# Reshaping a nanobody against an imelysin-like protein

The target, an imelysin-like domain-containing protein from Alphaproteobacteria: MILAALVGLLLVSNASFDPQLTAPMGLAAIQPGTQMSRHQKTAVLRPLIRSANDCVARAVAANPRFHKHEDAGEVNELIVVAMDACIDAMRAMISAHDRLFGEGSGEAFFMGPYLDVLPATVNKLVNDTTE

The starting nanobody: DVQLVESGGGSVQAGGSLRLSCAASGRISDIFALAWFRQAPGKEREFVVAIALVIGLRSYADSVKGRFTISVDNAKDTVYLQMNSLKPEDTAVYYCAAKTLNPGGGPYYRYWGLGTQVTVSS

Co-folded model of the target and the binder:
Amino acid sequence: MILAALVGLLLVSNASFDPQLTAPMGLAAIQPGTQMSRHQKTAVLRPLIRSANDCVARAVAANPRFHKHEDAGEVNELIVVAMDACIDAMRAMISAHDRLFGEGSGEAFFMGPYLDVLPATVNKLVNDTTE
Amino acid sequence: DVQLVESGGGSVQAGGSLRLSCAASGRISDIFALAWFRQAPGKEREFVVAIALVIGLRSYADSVKGRFTISVDNAKDTVYLQMNSLKPEDTAVYYCAAKTLNPGGGPYYRYWGLGTQVTVSS
């Protein structure tokens, strides 16, 4: 599934790791009257995915129960709590996905590939010393 | 652990309606999403609808959009599936499932109910 491949590349590495996605910046991707390529659509979406991931990671790291370690189970409980603080970033990502890939695509992306890899992504962010 | 109990299945003629319930109990604090799946005889289990509980986002399979509606009663920890304009093709065992955040990632509904039969006759 195209959505699964996109999420896997972006969520595992919070940096722009896909070489196909590092070239053009937003202006070329949003020019009127031209259909966007898949590469352009992905480039527009990537910073919104990163923003949602960063929001969750910051909220987890700020939680008094958080201790820097490799216990993924404890981090997952904090992720569930953290999502409430990050609803705006998540909805922005979902809405952008709908606009780029079609109505309803953002919900499928969020409920499937995004949530499937979010714990690993956040775990890496909070334990790999982003401060 | 989480227990999911479905109810509301039954038999109905085509064009009719049914409402399924899924009552959740146990350690429900780490459930992020609840979903309905279905399995017709001789077919693979297929996704029907899900709701992300924190953000209220709903995702429907194309085959049921406009006919099925998912809703939540937080006071009863119960999710409902309203099924309208039912077709013989909707005949299946309907399962409630709960998604928790899996540390390793991957598509994972950890908890499943035992299912409820829906039969739609022509």

The site is helical, with hydrophobic target residues (Met83, Ile87, Phe110, Met111, Leu115) alongside charged ones (Asp84, Arg91, Glu107, Asp116). Numbering is sequential along each chain, and replacements are always in the binder. Nothing here is assayed: structures and binding effects alike are model predictions.

## Phe32→Arg/Ala50→Leu/Val54→Met/Gly56→Arg

True or false: these replacements weaken predicted binding.

Result: True, it weakens, and the starting design remains the current lead. Binder Phe32 lies against target Met83, Phe110 and Leu115, a greasy patch that probably suits charged arginine poorly. The variant cannot be placed reliably, so its contacts are unknown.

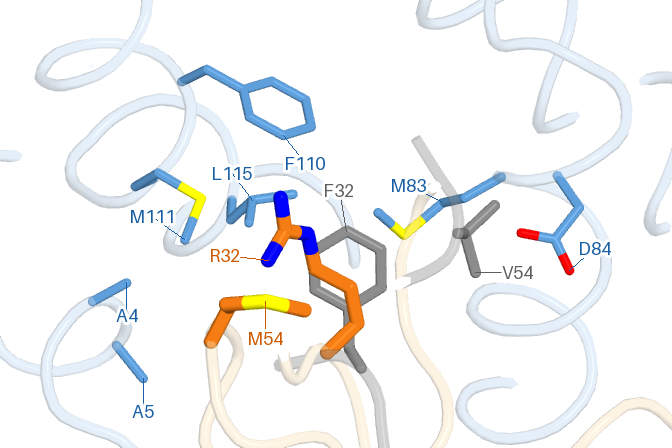
Phe32→Arg/Val54→Met near target Met83, Asp84 and Phe110, with old side chains gray, new ones orange and target residues blue. Only one of the repeated predictions is pictured each time, with dashes for its possible hydrogen bonds; some don't hold up in repeat predictions, and the text doesn't count them.

## Phe32→Val/Pro103→Asn/Pro107→Gly

Could these replacements boost affinity?

Result: Yes, predicted binding rises greatly, making this the current lead. Val32 keeps only target Leu115 of phenylalanine's three partners, Asn103 still meets target Ala72, and Gly107 gives up proline's packing against target Asp116. Thinner contacts do not explain the gain; removing two prolines may let CDR3 settle more comfortably.

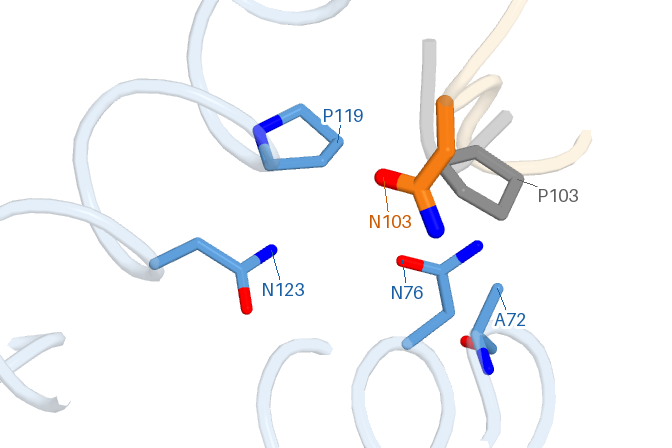
Pro103→Asn near target Ala72 and Asn76.

## Asp30→Gly/Ile55→Leu/Tyr108→Leu

Does this design raise, lower or preserve binding?

Result: It preserves predicted binding, and the lead stays. Leu55 covers target Ile87, Met90 and Phe110 as isoleucine does, which may make its lost backbone hydrogen bond to target Arg91 tolerable. Binder positions 30 and 108 make little or no contact either way.

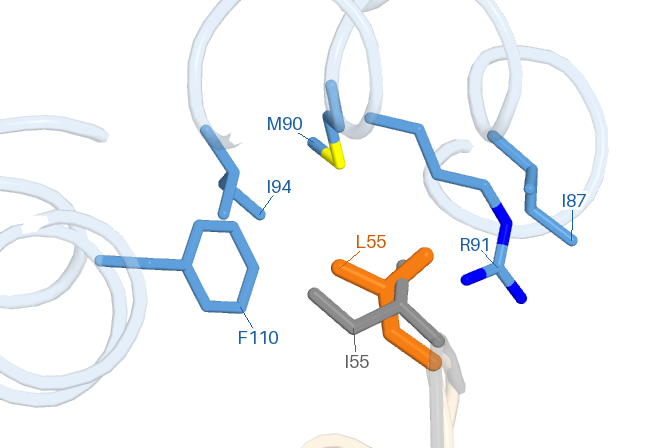
Ile55→Leu near target Ile87, Met90 and Phe110.

## Ile51→Val/Leu101→Asp

Does this pair make the binder less effective?

Result: Yes, predicted binding is far weaker, and the pair is dropped. Binder Leu101 nestles among target Asn76, Ile79, Val80 and Pro119, whereas Ile51 only grazes target Met111. Burying aspartate's charge is the likelier problem, though the model finds no dependable arrangement for this complex.

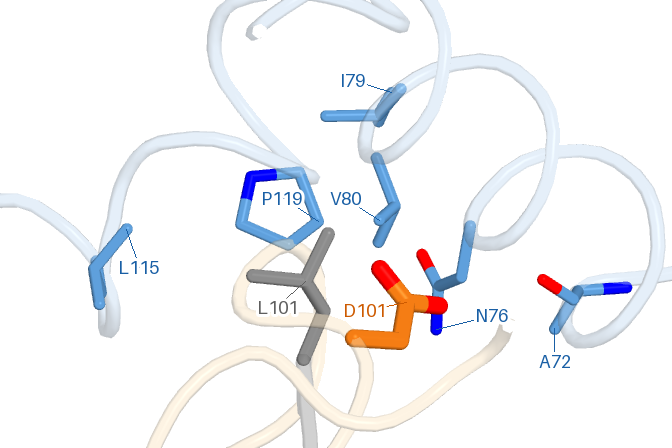
Leu101→Asp, overlaid on the earlier pose, near target Ile79, Val80 and Pro119.

## Val32→Asn/Lys99→Arg/Asn102→Gly

True or false: this combination makes a weaker binder.

Result: True, it is predicted to be much weaker and is discarded. Arg99 keeps lysine's hydrogen bond to the target's Met111 backbone and adds a salt bridge to Asp116. However, polar Asn32 now faces hydrophobic target Leu115, and binder Val54 and Asn103 lose target Ile87 and Ala72, respectively. These costs may outweigh the bridge.

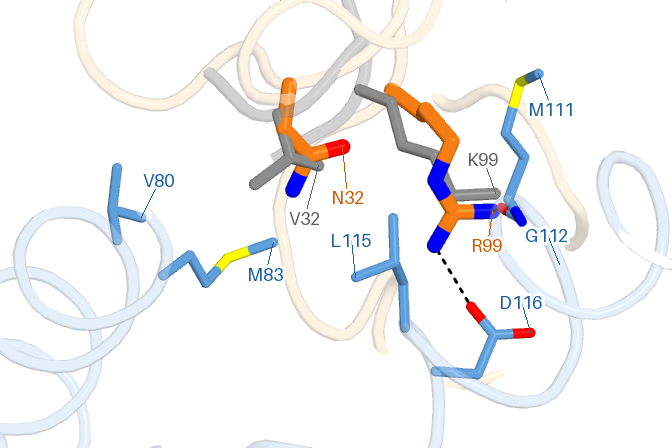
Val32→Asn/Lys99→Arg near target Met111, Leu115 and Asp116.

## Ile55→Trp/Leu101→Met

Could these replacements strengthen binding?

Result: No, they are predicted to reduce it, so the lead holds. Both positions keep their packing partners but lose their backbone hydrogen bonds, to target Arg91 and Asn76 respectively. Binder Ala52, Val54 and Leu57 also shed contacts, suggesting that bulky tryptophan displaces CDR2.

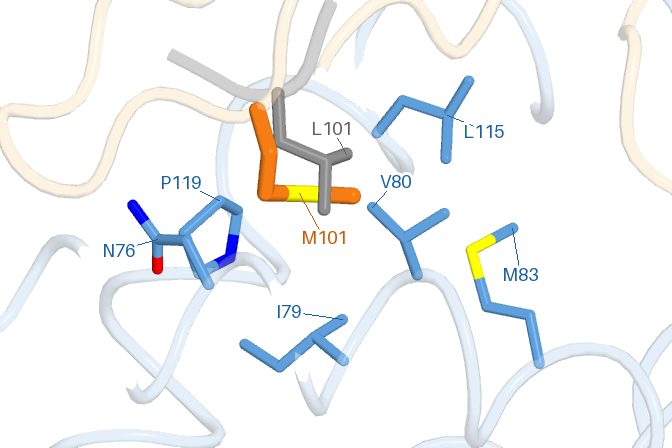
Leu101→Met near target Asn76, Ile79 and Val80.

## Leu57→Gln/Ser59→Asn/Tyr108→Thr

Is binding raised, lowered or preserved here?

Result: Lowered, the model predicts, and the design is set aside. Gln57 keeps target Glu107 but loses leucine's contact with Ile94. Asn59 only brushes target Glu107, whereas serine rests against it and Met111. Position 108 stays off the interface, so poorer CDR2 packing is the plausible cause.

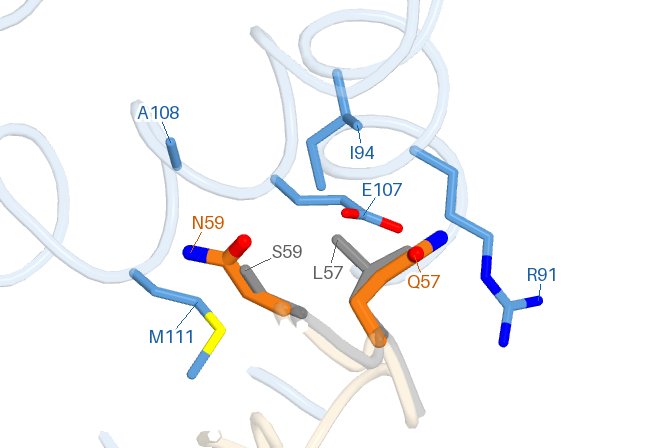
Leu57→Gln/Ser59→Asn near target Ile94, Glu107 and Met111.

## Ile55→Asp/Ser59→Asp/Leu101→Tyr

Do these replacements render the binder less effective?

Result: Yes, predicted binding falls sharply, and none is kept. With no trustworthy pose, only the old contacts offer clues. Asp55 would bring charge to target Ile87, Met90 and Phe110; Asp59 could repel target Glu107; and Tyr101 may overfill leucine's niche.

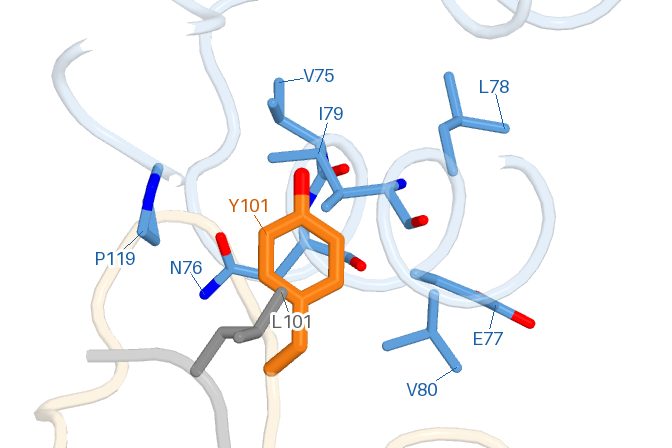
Leu101→Tyr, overlaid on the earlier pose, near target Asn76, Ile79 and Val80.

## Ala33→Val/Gly106→Asn

True or false: this pair weakens binding.

Result: False, predicted binding becomes far stronger, and this is now the current lead. Ala33 has no lasting target contact, but valine's branched side chain reaches target Met111. Position 106 has no stable partner before or after. Added hydrophobic packing is the natural explanation, although neither replacement is tested alone.

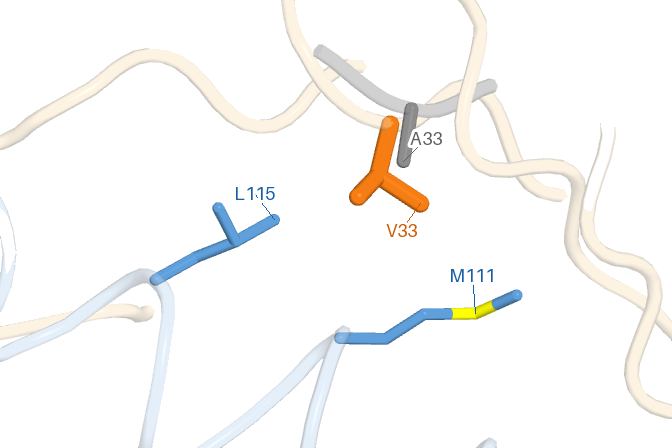
Ala33→Val near target Met111 and Leu115.

## Asp30→Thr/Ile55→Leu

Could this pair boost affinity?

Result: No, predicted binding stays about level, leaving the lead in place. Thr30 settles against target Glu77, which aspartate only skims. Leu55 loses target Met90 and the backbone hydrogen bond to Arg91, while binder Leu57 loses target Ile94 and Met111. Gains and losses may cancel.

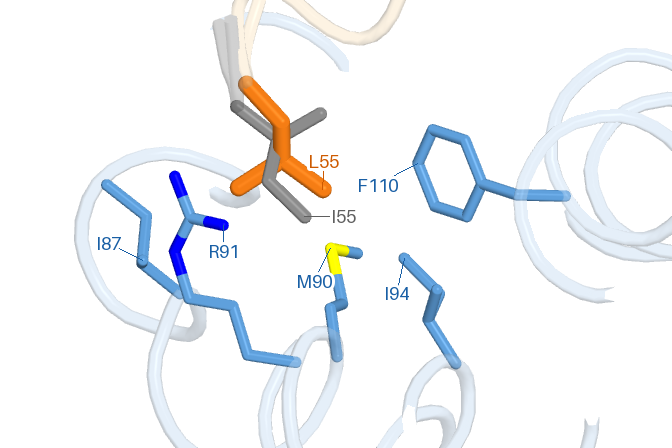
Ile55→Leu near target Met90, Arg91 and Ile94.

## Asp30→Thr/Leu34→Met/Arg58→Pro/Tyr108→Leu

Does this set raise, lower or preserve binding?

Result: It raises predicted binding and becomes the current lead. Thr30 again meets target Glu77, plausibly relieving repulsion between two acids. Positions 34 and 108 remain off the interface and 58 at its margin, while binder Leu57 trades target Phe110 and Met111 for Arg91. Since Thr30 brings no net gain alongside Leu55, it cannot take sole credit.

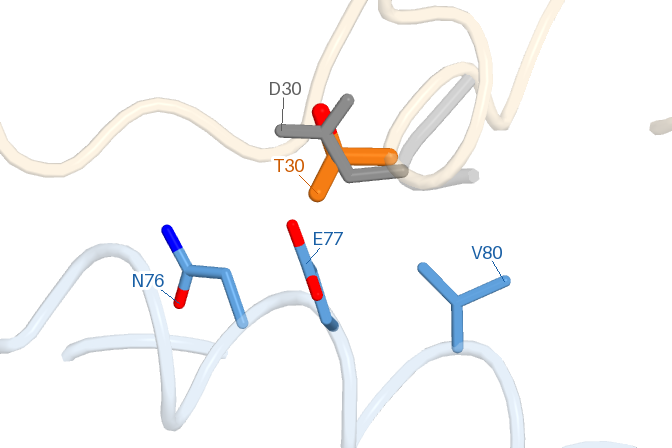
Asp30→Thr near target Glu77 and Val80.

## Ile51→Phe/Val54→Thr

Does this pair make the binder less effective?

Result: No, it is predicted to be about equally effective, and the lead stands. Phe51, like isoleucine, hardly reaches target Met111. Thr54 keeps target Met83 but loses Ile87; its valine-like shape may soften the cost of adding a hydroxyl.

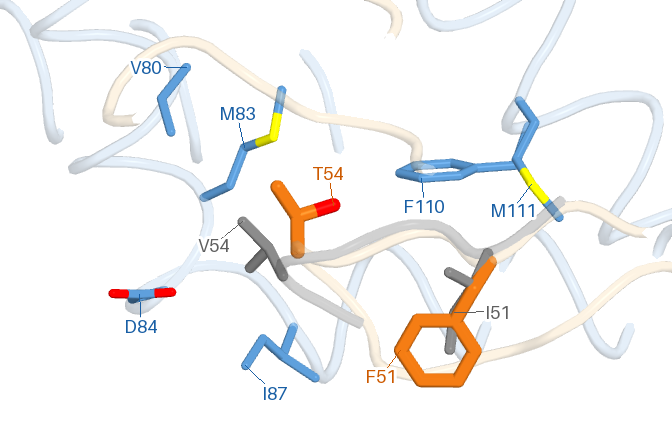
Ile51→Phe/Val54→Thr near target Met83, Ile87 and Met111.

## Ile55→Leu/Gly105→Pro

True or false: these replacements weaken binding.

Result: False; predicted binding barely shifts, and neither is adopted. Leu55 retains target Ile87 and Phe110 without the hydrogen bond to Arg91. Pro105 forfeits only glycine's faint contact with target Asp116, which probably contributes little.

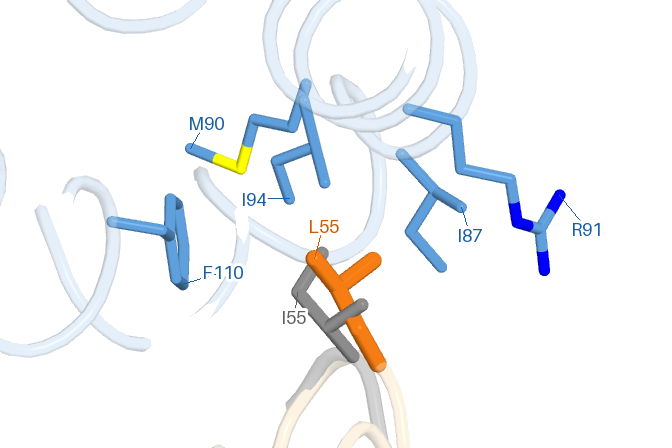
Ile55→Leu near target Ile87, Arg91 and Phe110.

## Ile55→Leu/Asn102→Thr/Gly105→Pro

Could this trio tighten binding?

Result: No, binding is expected to stay level, and the lead is unchanged. Here Leu55 keeps the backbone hydrogen bond to target Arg91 and adds Met90, while Thr102 remains peripheral and Pro105 again leaves target Asp116. These small differences appear to matter little.

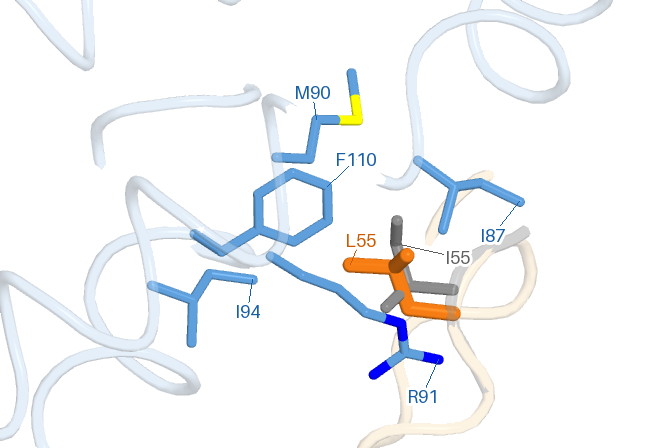
Ile55→Leu near target Met90, Arg91 and Phe110.

## Ile55→Leu/Asn102→Thr

Does this pair raise, lower or preserve binding?

Result: It preserves predicted binding, so the lead remains. Leu55 holds isoleucine's partners, and binder Val54 exchanges target Ile87 for Phe110. The outcome is similar with or without Pro105, and leucine and isoleucine, alike in size and hydrophobicity, seem interchangeable at 55.

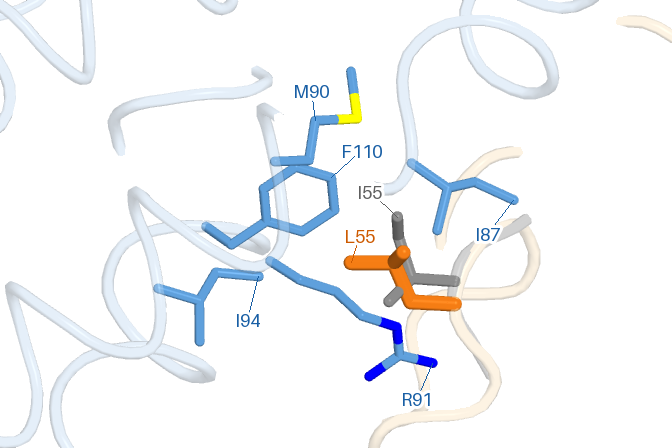
Ile55→Leu near target Ile87, Ile94 and Phe110.

## Ser29→Gly/Leu57→Phe/Lys99→Val/Gly107→Asn

Do these replacements render the binder less effective?

Result: Yes, predicted binding declines, and they are not kept. Val99 loses lysine's salt bridge to target Asp116 and its hydrogen bond to the Met111 backbone. That probably outweighs Asn107's new hydrogen bonds to target Leu115 and Asp116, since Gly29 and Phe57 keep their predecessors' contacts.

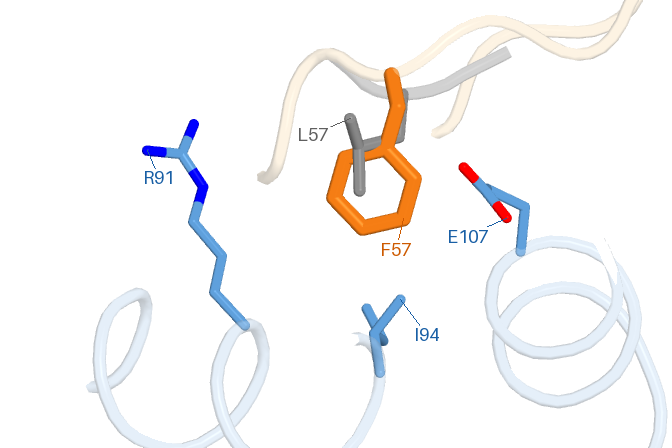
Leu57→Phe near target Arg91, Ile94 and Glu107.

## Which design comes out best?

The best design carries Asp30→Thr/Phe32→Val/Ala33→Val/Leu34→Met/Arg58→Pro/Pro103→Asn/Gly106→Asn/Pro107→Gly/Tyr108→Leu. It is predicted to bind far better than the start, with a confidently modelled interface.

Its sequence: DVQLVESGGGSVQAGGSLRLSCAASGRISTIVVMAWFRQAPGKEREFVVAIALVIGLPSYADSVKGRFTISVDNAKDTVYLQMNSLKPEDTAVYYCAAKTLNNGGNGLYRYWGLGTQVTVSS

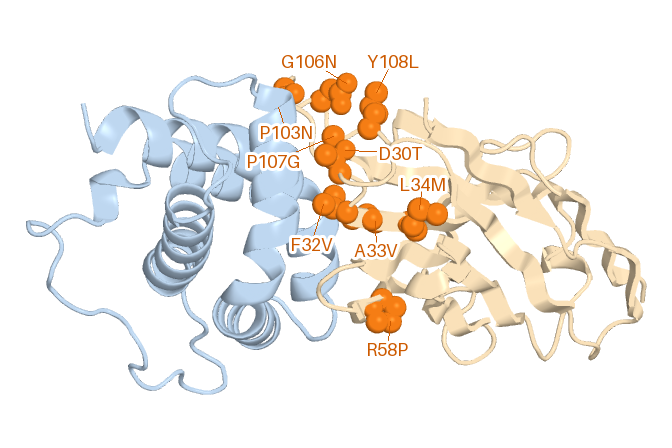
The final complex, target pale blue and binder pale orange, with side chains that differ from the start as orange spheres.

## What does this target want from a binder?

Because replacements come in groups, lessons about single positions are inferences. The predictions favor modestly sized hydrophobic side chains: binder Val32 and Val33 against target Leu115 and Met111; binder Ala52, Val54, Ile55 and Leu57 across target Met83, Ile87, Ile94 and Phe110; and binder Leu101 against target Ile79, Val80 and Pro119.

Around that core, they favor binder Lys99 paired with target Asp116, and uncharged polar Thr30 and Asn103 beside target Glu77 and Asn76. They disfavor designs with charged or polar side chains at binder positions 32, 55, 57 or 101, large aromatics at 55 or 101, or an acid facing target Glu107.